Tuning a minibinder against an SMI1/KNR4 family protein

The starting design is a 74-residue minibinder that rests its second helix, and the loop just before it, against a bacterial SMI1/KNR4 family protein. Every structure and outcome here reflects a computer model's picture of the interface, with nothing measured in a lab.

Target sequence: MDILTRYLEAYESVIRGPVDAEVADAILTRHGVSNGSYRSWLLASGGGPIGPDWYDGVEELQQSQEKFKEEKWNVAGFVIGWDGAGNPIVLSNGGKILIEDHNFGGIHELAESFDELLAANIR

Starting binder: HEEEEGEEEEEKEKLEKKLKMYTAELEETFPQLIELLKDPGSKSPEAFEAMLTYYMRRIVYLYEKIIEIEAALQ

Predicted complex (target, then binder):
Amino acid sequence: MDILTRYLEAYESVIRGPVDAEVADAILTRHGVSNGSYRSWLLASGGGPIGPDWYDGVEELQQSQEKFKEEKWNVAGFVIGWDGAGNPIVLSNGGKILIEDHNFGGIHELAESFDELLAANIR
Amino acid sequence: HEEEEGEEEEEKEKLEKKLKMYTAELEETFPQLIELLKDPGSKSPEAFEAMLTYYMRRIVYLYEKIIEIEAALQ
Repeated sequence: MDILTRYLEAYESVIRGPVDAEVADAILTRHGVSNGSYRSWLLASGGGPIGPDWYDGVEELQQSQEKFKEEKWNVAGFVIGWDGAGNPIVLSNGGKILIEDHNFGGIHELAESFDELLAANIR
Repeated sequence: HEEEEGEEEEEKEKLEKKLKMYTAELEETFPQLIELLKDPGSKSPEAFEAMLTYYMRRIVYLYEKIIEIEAALQ
């Protein structure tokens, strides 16, 4: 069973549910995001938790990019979510999932890819 | 001087607005944690642990921000 299906089974009760591809693709195309694994997750889940962090659905993505720019974080990429302490989680150009920590500083890798992020947070 | 007092009042108003925002979010988040704890079996272990960890971190963060702002307003 593939990683996305296993994630959806584990997180079904807490995600928002599937979204229209036209809506999601409008936002992703606007921001130059072409990551297939992330797109598949966004379409199927509509946003929600992956492990202890919350990831935006289509309703929040644009506002998150604006907030990210306004707050002047050092990490580069497309914001896909935020941890509980308000730190941005970013899909980088190379496909790595990064987080920038305001309190202790620095940019840290949460996962080498979006699929790995899902795999690390399911049993 | 009047301009300095105007700038101080604007800064105070910004802090008061943030305090209201964080307080409101705390008041929303805490019942969500309580609801999660009342029915843990409605979720997979992964989903329960994820939400519990997120809410706990969020609540701590919100309290820290509220304390910071209250200190700045004194």

The binder's Lys43, Ser44, Glu46 and Ala47 lie along the target's Ala10 to Val14, with Glu46 also reaching Ile122 and Arg123. In the middle, binder Ala50, Met51, Thr53 and Tyr54 cover the target surface around Gly51, Pro52 and Trp54. Farther along, binder Arg57, Arg58 and Tyr61 meet the target's Gly84 and Ala85. Each variant makes swaps in the running best and is compared with it.

Q: Does Ser44Glu/Glu46Ile/Arg58His leave the binder's predicted affinity intact?

A: It actually increases greatly, and this variant becomes the running best. In the binder's loop, Ser44 hydrogen-bonds to the backbone of target Ala10. Glu44 instead bonds to the target's Glu12 and Ser13 backbone and to the Ser13 side chain, despite the like charge of Glu12. On the helix, Ile46 gives up the contact with target Arg123 but offers a nonpolar surface to Tyr11 and Ile122. His58 keeps the arginine's hydrogen bond to the target's Gly84 backbone. The new bonds and nonpolar packing plausibly help, though no single swap can claim the gain.

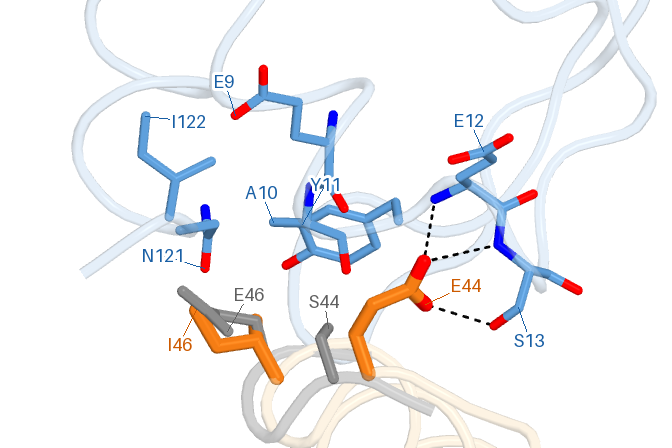
Glu46Ile and Ser44Glu near target Ala10 to Ser13 and Ile122, with old side chains gray, new ones orange and target residues blue. The close-ups each come from a single predicted structure, whose polar contacts are dashed; the text counts only contacts that most of the models share.

Q: Could you check whether Arg57Phe gives the target a stronger predicted partner?

A: No, a weaker one, so Arg57 stays. The binder's arginine forms a salt bridge with target Asp53 and touches Gly84, while phenylalanine keeps only the Gly84 contact. A bulky ring may sit poorly beside this acidic spot, but the result does not establish that the bridge itself is needed.

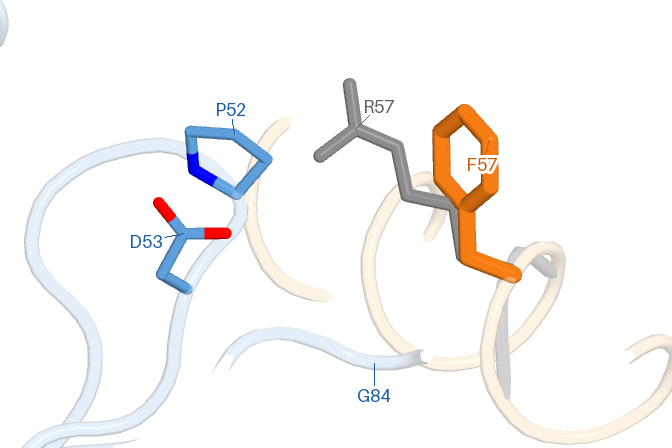
Arg57Phe beside target Pro52, Asp53 and Gly84.

Q: Could Ala50Ser boost modelled binding?

A: Yes, it likely does, and the swap is carried forward. The binder's Ala50 simply rests on target Gly51. Serine keeps that contact and adds hydrogen bonds to the target's Tyr11 and Gly51 backbone. Its hydroxyl seems to satisfy nearby polar groups while demanding little extra room.

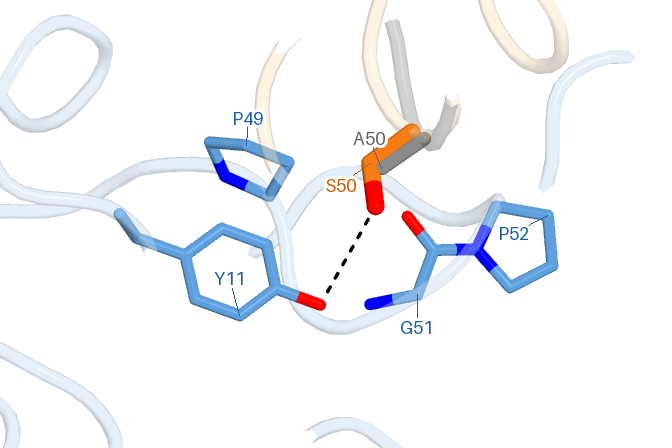
Ala50Ser among target Tyr11, Pro49, Gly51 and Pro52.

Q: How does predicted affinity change with Tyr54His/His58Asn?

A: It falls sharply, and the variant is set aside. The model can no longer place the binder with confidence. In the running best, binder Tyr54 spreads across target Pro52, Asp53, Trp54, Asp83 and Gly84, while His58 bonds to the Gly84 backbone. Shrinking that broad ring is a plausible cause, although the swaps are not separated here.

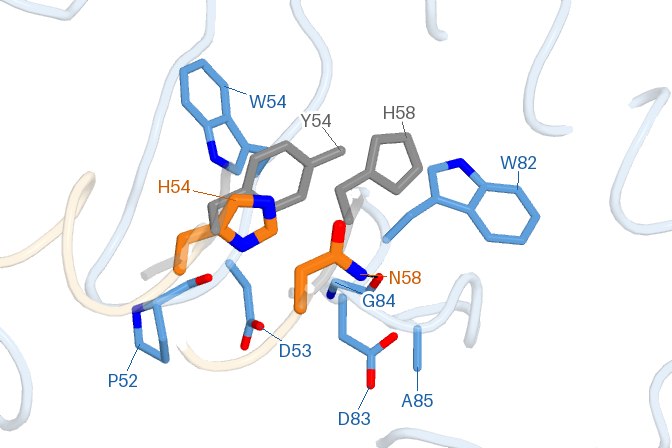
Tyr54His and His58Asn near target Pro52 to Trp54 and Trp82 to Ala85.

Q: So if I introduce Ser42Tyr/Glu44Arg/Ala47Glu, does predicted binding go down?

A: Yes, it drops a long way, and none of the swaps is kept. The binder's Tyr42 leans on target Ser13, which Ser42 only grazes. Arg44 makes a salt bridge with target Glu12 and bonds to the Glu9 backbone, while Glu47 takes over the Glu12 and Ser13 hydrogen bonds from position 44. Binder Ser50 loses its bond to target Tyr11. Pairing opposite charges looks attractive, but a large charged residue in place of Ala47 may disturb the close fit.

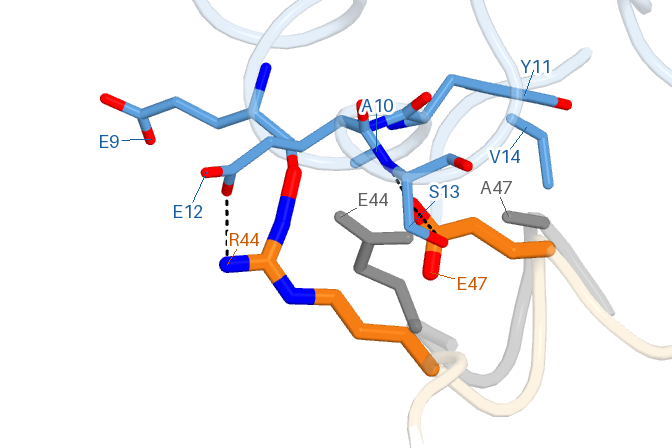
Ala47Glu and Glu44Arg along target Glu9 to Val14.

Q: Does Asp39Asn leave predicted affinity intact?

A: Yes, it is essentially unchanged, and the running best stands. Neither residue at this binder loop position makes lasting contact with the target, so removing the charge seems to matter little.

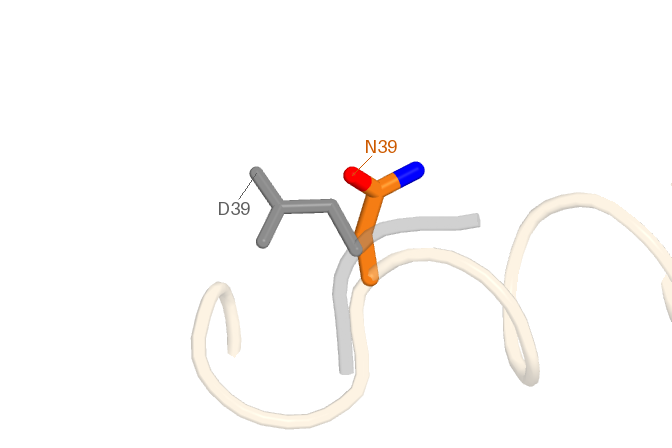
Asp39Asn, with no target residue near enough to draw.

Q: Would Ser42Thr/Tyr61Ile give the target a stronger partner in the model?

A: No, a far weaker predicted one, with no reliable bound arrangement, so it is dropped. The binder's Ser42 hardly reaches target Ser13, whereas Tyr61 lies against target Ala85 and Gly86. A flat ring may cover these small residues better than a short, branched isoleucine, though the loop swap could also contribute.

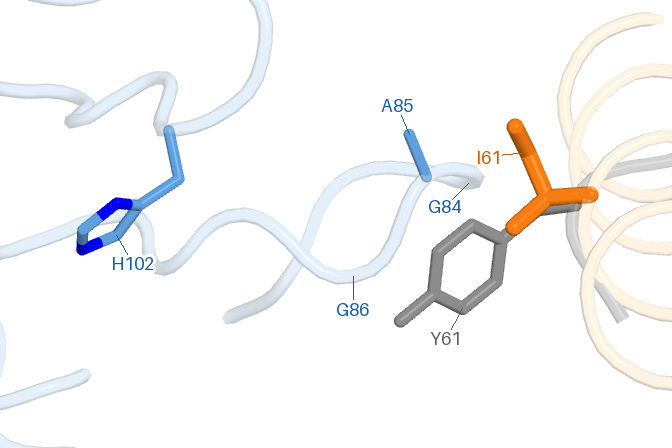
Tyr61Ile near target Gly84, Ala85, Gly86 and His102.

Q: Could Met51Leu boost predicted binding?

A: No, binding likely stays level, and Met51 remains for now. At this binder helix position, methionine and leucine both nestle against target Val14, Pro49 and Trp54. That nonpolar patch appears to accept either greasy side chain.

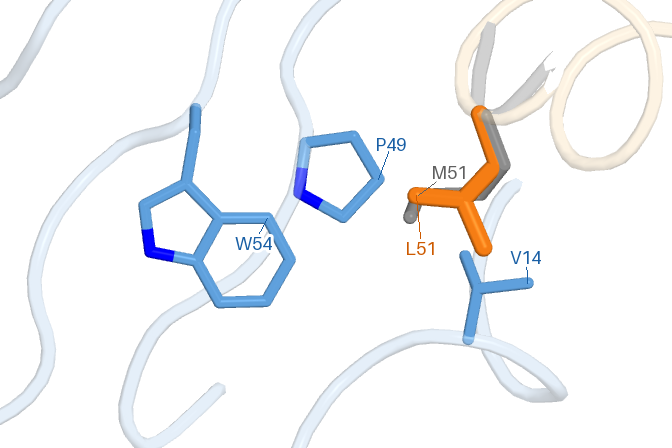
Met51Leu against target Val14, Pro49 and Trp54.

Q: Describe the change in predicted affinity resulting from Glu44Leu/Tyr61Phe.

A: It falls steeply, so the running best is unchanged. The binder's Leu44 touches only target Ala10, and its side chain cannot replace the glutamate's hydrogen bonds to Glu12 and Ser13. Binder Ala47 also loses touch with target Tyr11. Phe61 keeps the tyrosine's packing on target Ala85 and Gly86, which points to position 44 without clearing the loss of the tyrosine hydroxyl.

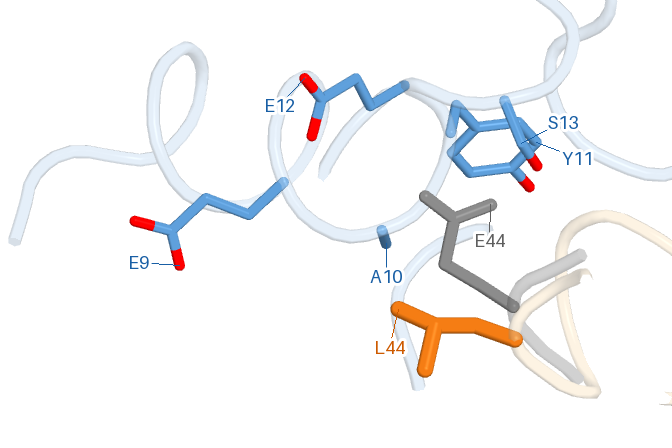
Glu44Leu beside target Glu9 to Ser13.

Q: If I introduce Ala47Leu/Thr53Gln/Tyr54Asn, does modelled binding go down?

A: Yes, heavily, and the variant is discarded. The model finds no trustworthy placement for it. In the running best, binder Ala47 fits against target Tyr11 and Val14, Thr53 rests on Pro52, and Tyr54 spans the middle of the site. Crowding at 47 and lost ring surface at 54 are both reasonable suspects.

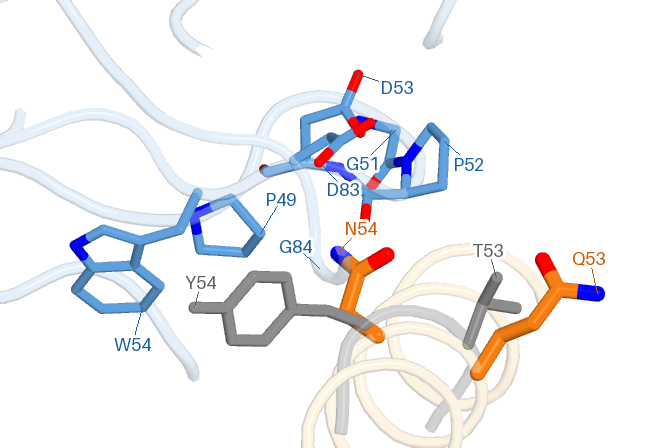
Tyr54Asn and Thr53Gln, overlaid on the earlier design's pose, near target Pro52, Asp53, Trp54 and Gly84.

Q: Does Glu44Asn/Ala47Leu leave the computed affinity intact?

A: No, it drops a great deal, and neither swap survives. The binder's shorter Asn44 bonds to the backbone of target Ala10 instead of Glu12 and Ser13. Leu47 still touches target Tyr11 and Val14, but its neighbors let go: Lys43 loses target Val14, Ser50 its bond to Tyr11, and Met51 its contact with Pro49. The Ser50 bond also vanishes with Glu47, suggesting that extra bulk here props the helix away, though position 44 changes in both variants.

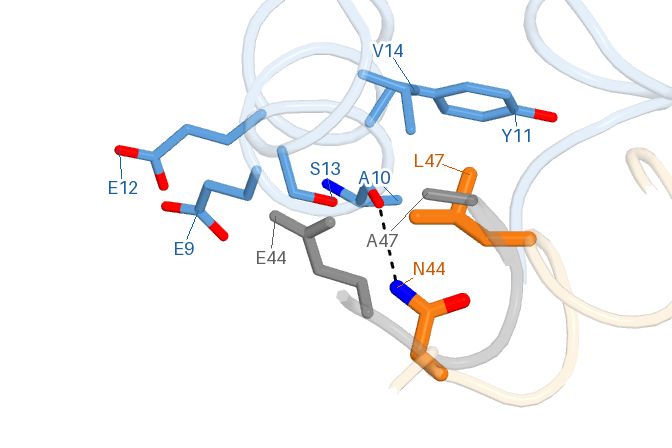
Glu44Asn and Ala47Leu along target Glu9 to Val14.

Q: Could you check whether Lys43Pro/Glu44Leu/Tyr61Leu makes a stronger predicted partner?

A: No, a much weaker one, whose position on the target is uncertain, and it is not kept. The swaps remove the binder's Lys43, which touches target Ser13 and Val14, along with the hydrogen-bonding Glu44 and the ring of Tyr61. Proline also restricts the loop backbone. Both ends of the interface change, so the blame cannot be divided.

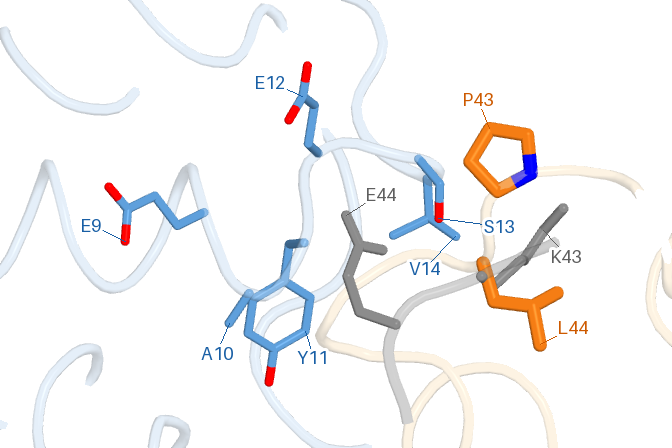
Glu44Leu and Lys43Pro, overlaid on the earlier design's pose, beside target Glu9 to Val14.

Q: Could His1Ser/Met51Leu/Met56Thr boost binding in the model?

A: Yes, it likely does, and this becomes the running best. The binder's Leu51 keeps the methionine's contacts with target Val14, Pro49 and Trp54, and Glu44 now also packs against target Ser13. Binder positions 1 and 56 have no persistent target contact before or after. Since Met51Leu alone is neutral, the other swaps or the combination presumably matter, in a way the contacts do little to explain.

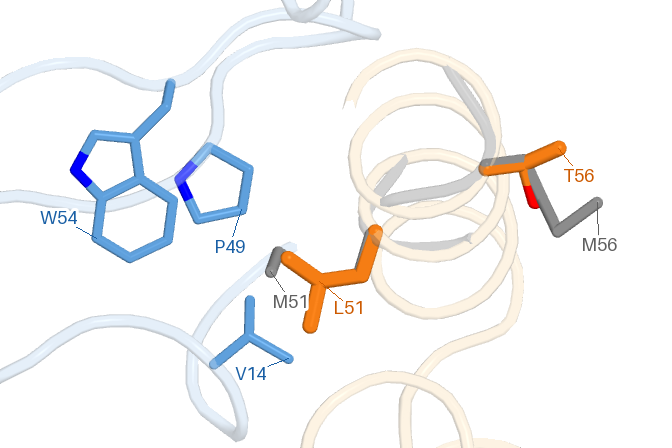
Met51Leu and Met56Thr, with target Val14, Pro49 and Trp54.

Q: What happens to predicted affinity with Phe30Ile/Lys43Tyr?

A: It rises, and both swaps are carried forward. Position 30, in the binder's first helix, stays clear of the target. In the loop, Tyr43 touches target Val14 just as the lysine does. A ring might cover that nonpolar side chain better, but the contact partners are unchanged and either swap could be responsible.

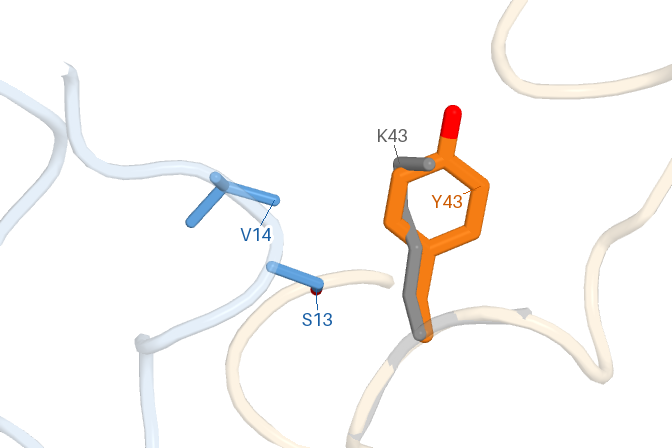
Lys43Tyr beside target Ser13 and Val14.

Q: So if I introduce Ser42Asp, does predicted binding go down?

A: No, it holds steady, and Ser42 is retained. Serine and aspartate alike only brush target Ser13, so this edge of the binder's loop seems able to carry a negative charge at little cost.

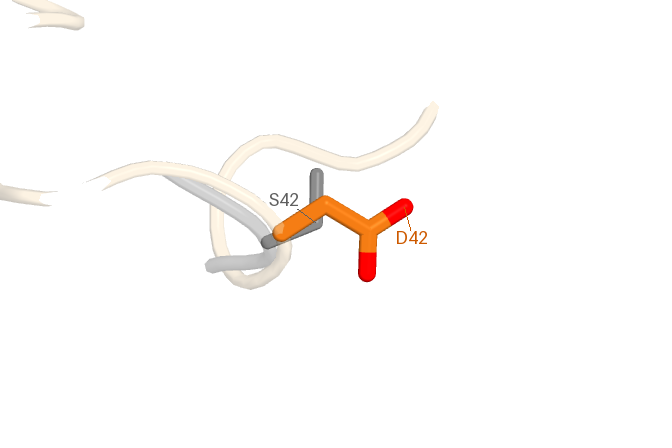
Ser42Asp, with no target residue close enough to show.

Q: Does Arg57Thr/Glu64Asp leave modelled affinity intact?

A: Yes, it is about the same, and the running best stays. The binder's Arg57 by now touches target Gly84 without its earlier salt bridge to Asp53, and threonine keeps that contact. Binder position 64 makes no steady contact either way. A positive charge at 57 therefore looks dispensable, and the earlier trouble with phenylalanine may owe more to its ring.

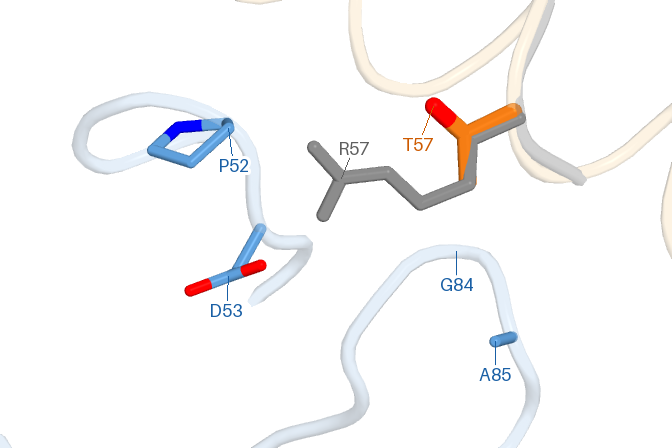
Arg57Thr near target Pro52, Asp53, Gly84 and Ala85.

Q: Would Tyr43Leu/Ile46Gln/His58Asn give the target a stronger predicted partner?

A: No, a weaker one, so it is passed over. The binder's Leu43 still touches target Val14. Gln46 keeps the Tyr11 and Ile122 contacts and adds hydrogen bonds to the target's Asn121 and Arg123 backbone, yet binder Glu44 loses its packing on target Tyr11, Glu12 and Ser13. New bonds at the edge may not repay a looser loop. Asn58 preserves the bond to target Gly84, which makes Tyr54His the likelier cause of the earlier Tyr54His/His58Asn collapse.

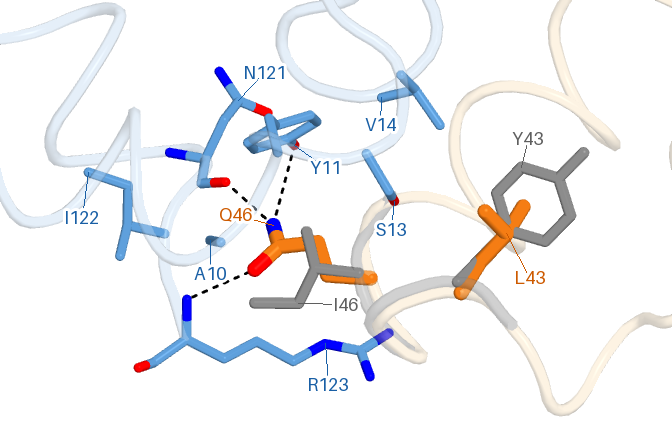
Ile46Gln and Tyr43Leu near target Tyr11, Val14 and Asn121 to Arg123.

Q: Could Tyr43Leu/Leu51Glu/Arg57Val boost predicted binding?

A: No, it likely reduces binding severely, and the swaps are left behind. The binder's Leu43 and Val57 keep their predecessors' contacts with target Val14 and Gly84, respectively. Glu51 touches Val14 but loses target Pro49 and Trp54, and binder Glu44 loses packing on target Tyr11 and Glu12 and its bond to the Glu12 backbone. A charge on the nonpolar patch is the most natural suspect, though it is not tested alone.

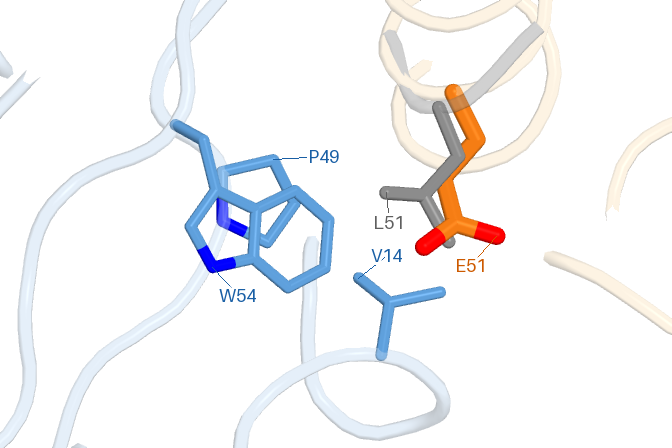
Leu51Glu against target Val14, Pro49 and Trp54.

The best design overall carries His1Ser/Phe30Ile/Lys43Tyr/Ser44Glu/Glu46Ile/Ala50Ser/Met51Leu/Met56Thr/Arg58His. It is predicted to bind far better than the starting design, and its interface is modelled with confidence.

Final binder: SEEEEGEEEEEKEKLEKKLKMYTAELEETIPQLIELLKDPGSYEPIAFESLLTYYTRHIVYLYEKIIEIEAALQ

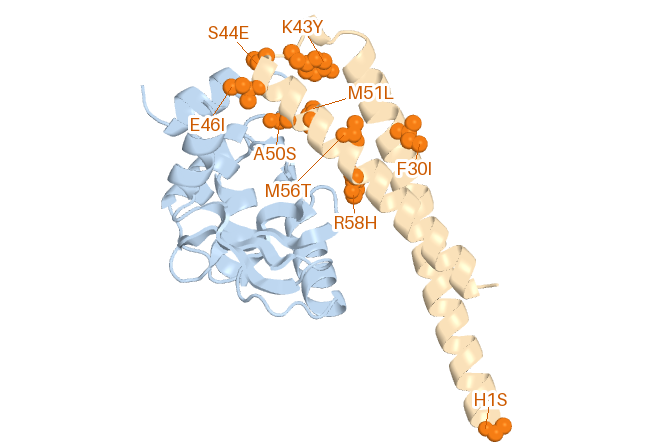
The whole final complex, with the target pale blue, the binder pale orange and side chains that differ from the start as orange spheres.

The predictions favor a binder that grips the target's Ala10 to Val14 stretch and lays a helix across Trp54 toward Gly86. At the loop end, they favor glutamate at binder position 44, bonding to target Glu12 and Ser13, with Tyr43 on Val14, nonpolar Ile46 on Tyr11 and Ile122, and a small Ala47. In the middle, they favor serine at 50 for hydrogen bonds to target Tyr11 and Gly51, the only gain traced to a single swap. They also favor leucine or methionine at 51 on the nonpolar patch and a broad Tyr54. At the far end, they favor a hydrogen-bond donor such as His58 for the target's Gly84 backbone, and Tyr61 over Ala85 and Gly86.

The predictions disfavor phenylalanine at binder position 57. Judging from combined swaps, they also argue against replacing Glu44, enlarging Ala47, putting a charge at 51, or giving up either tyrosine at 54 or 61. Binder positions 39 and 42 tolerate the small polar swaps tested alone, with no predicted gain.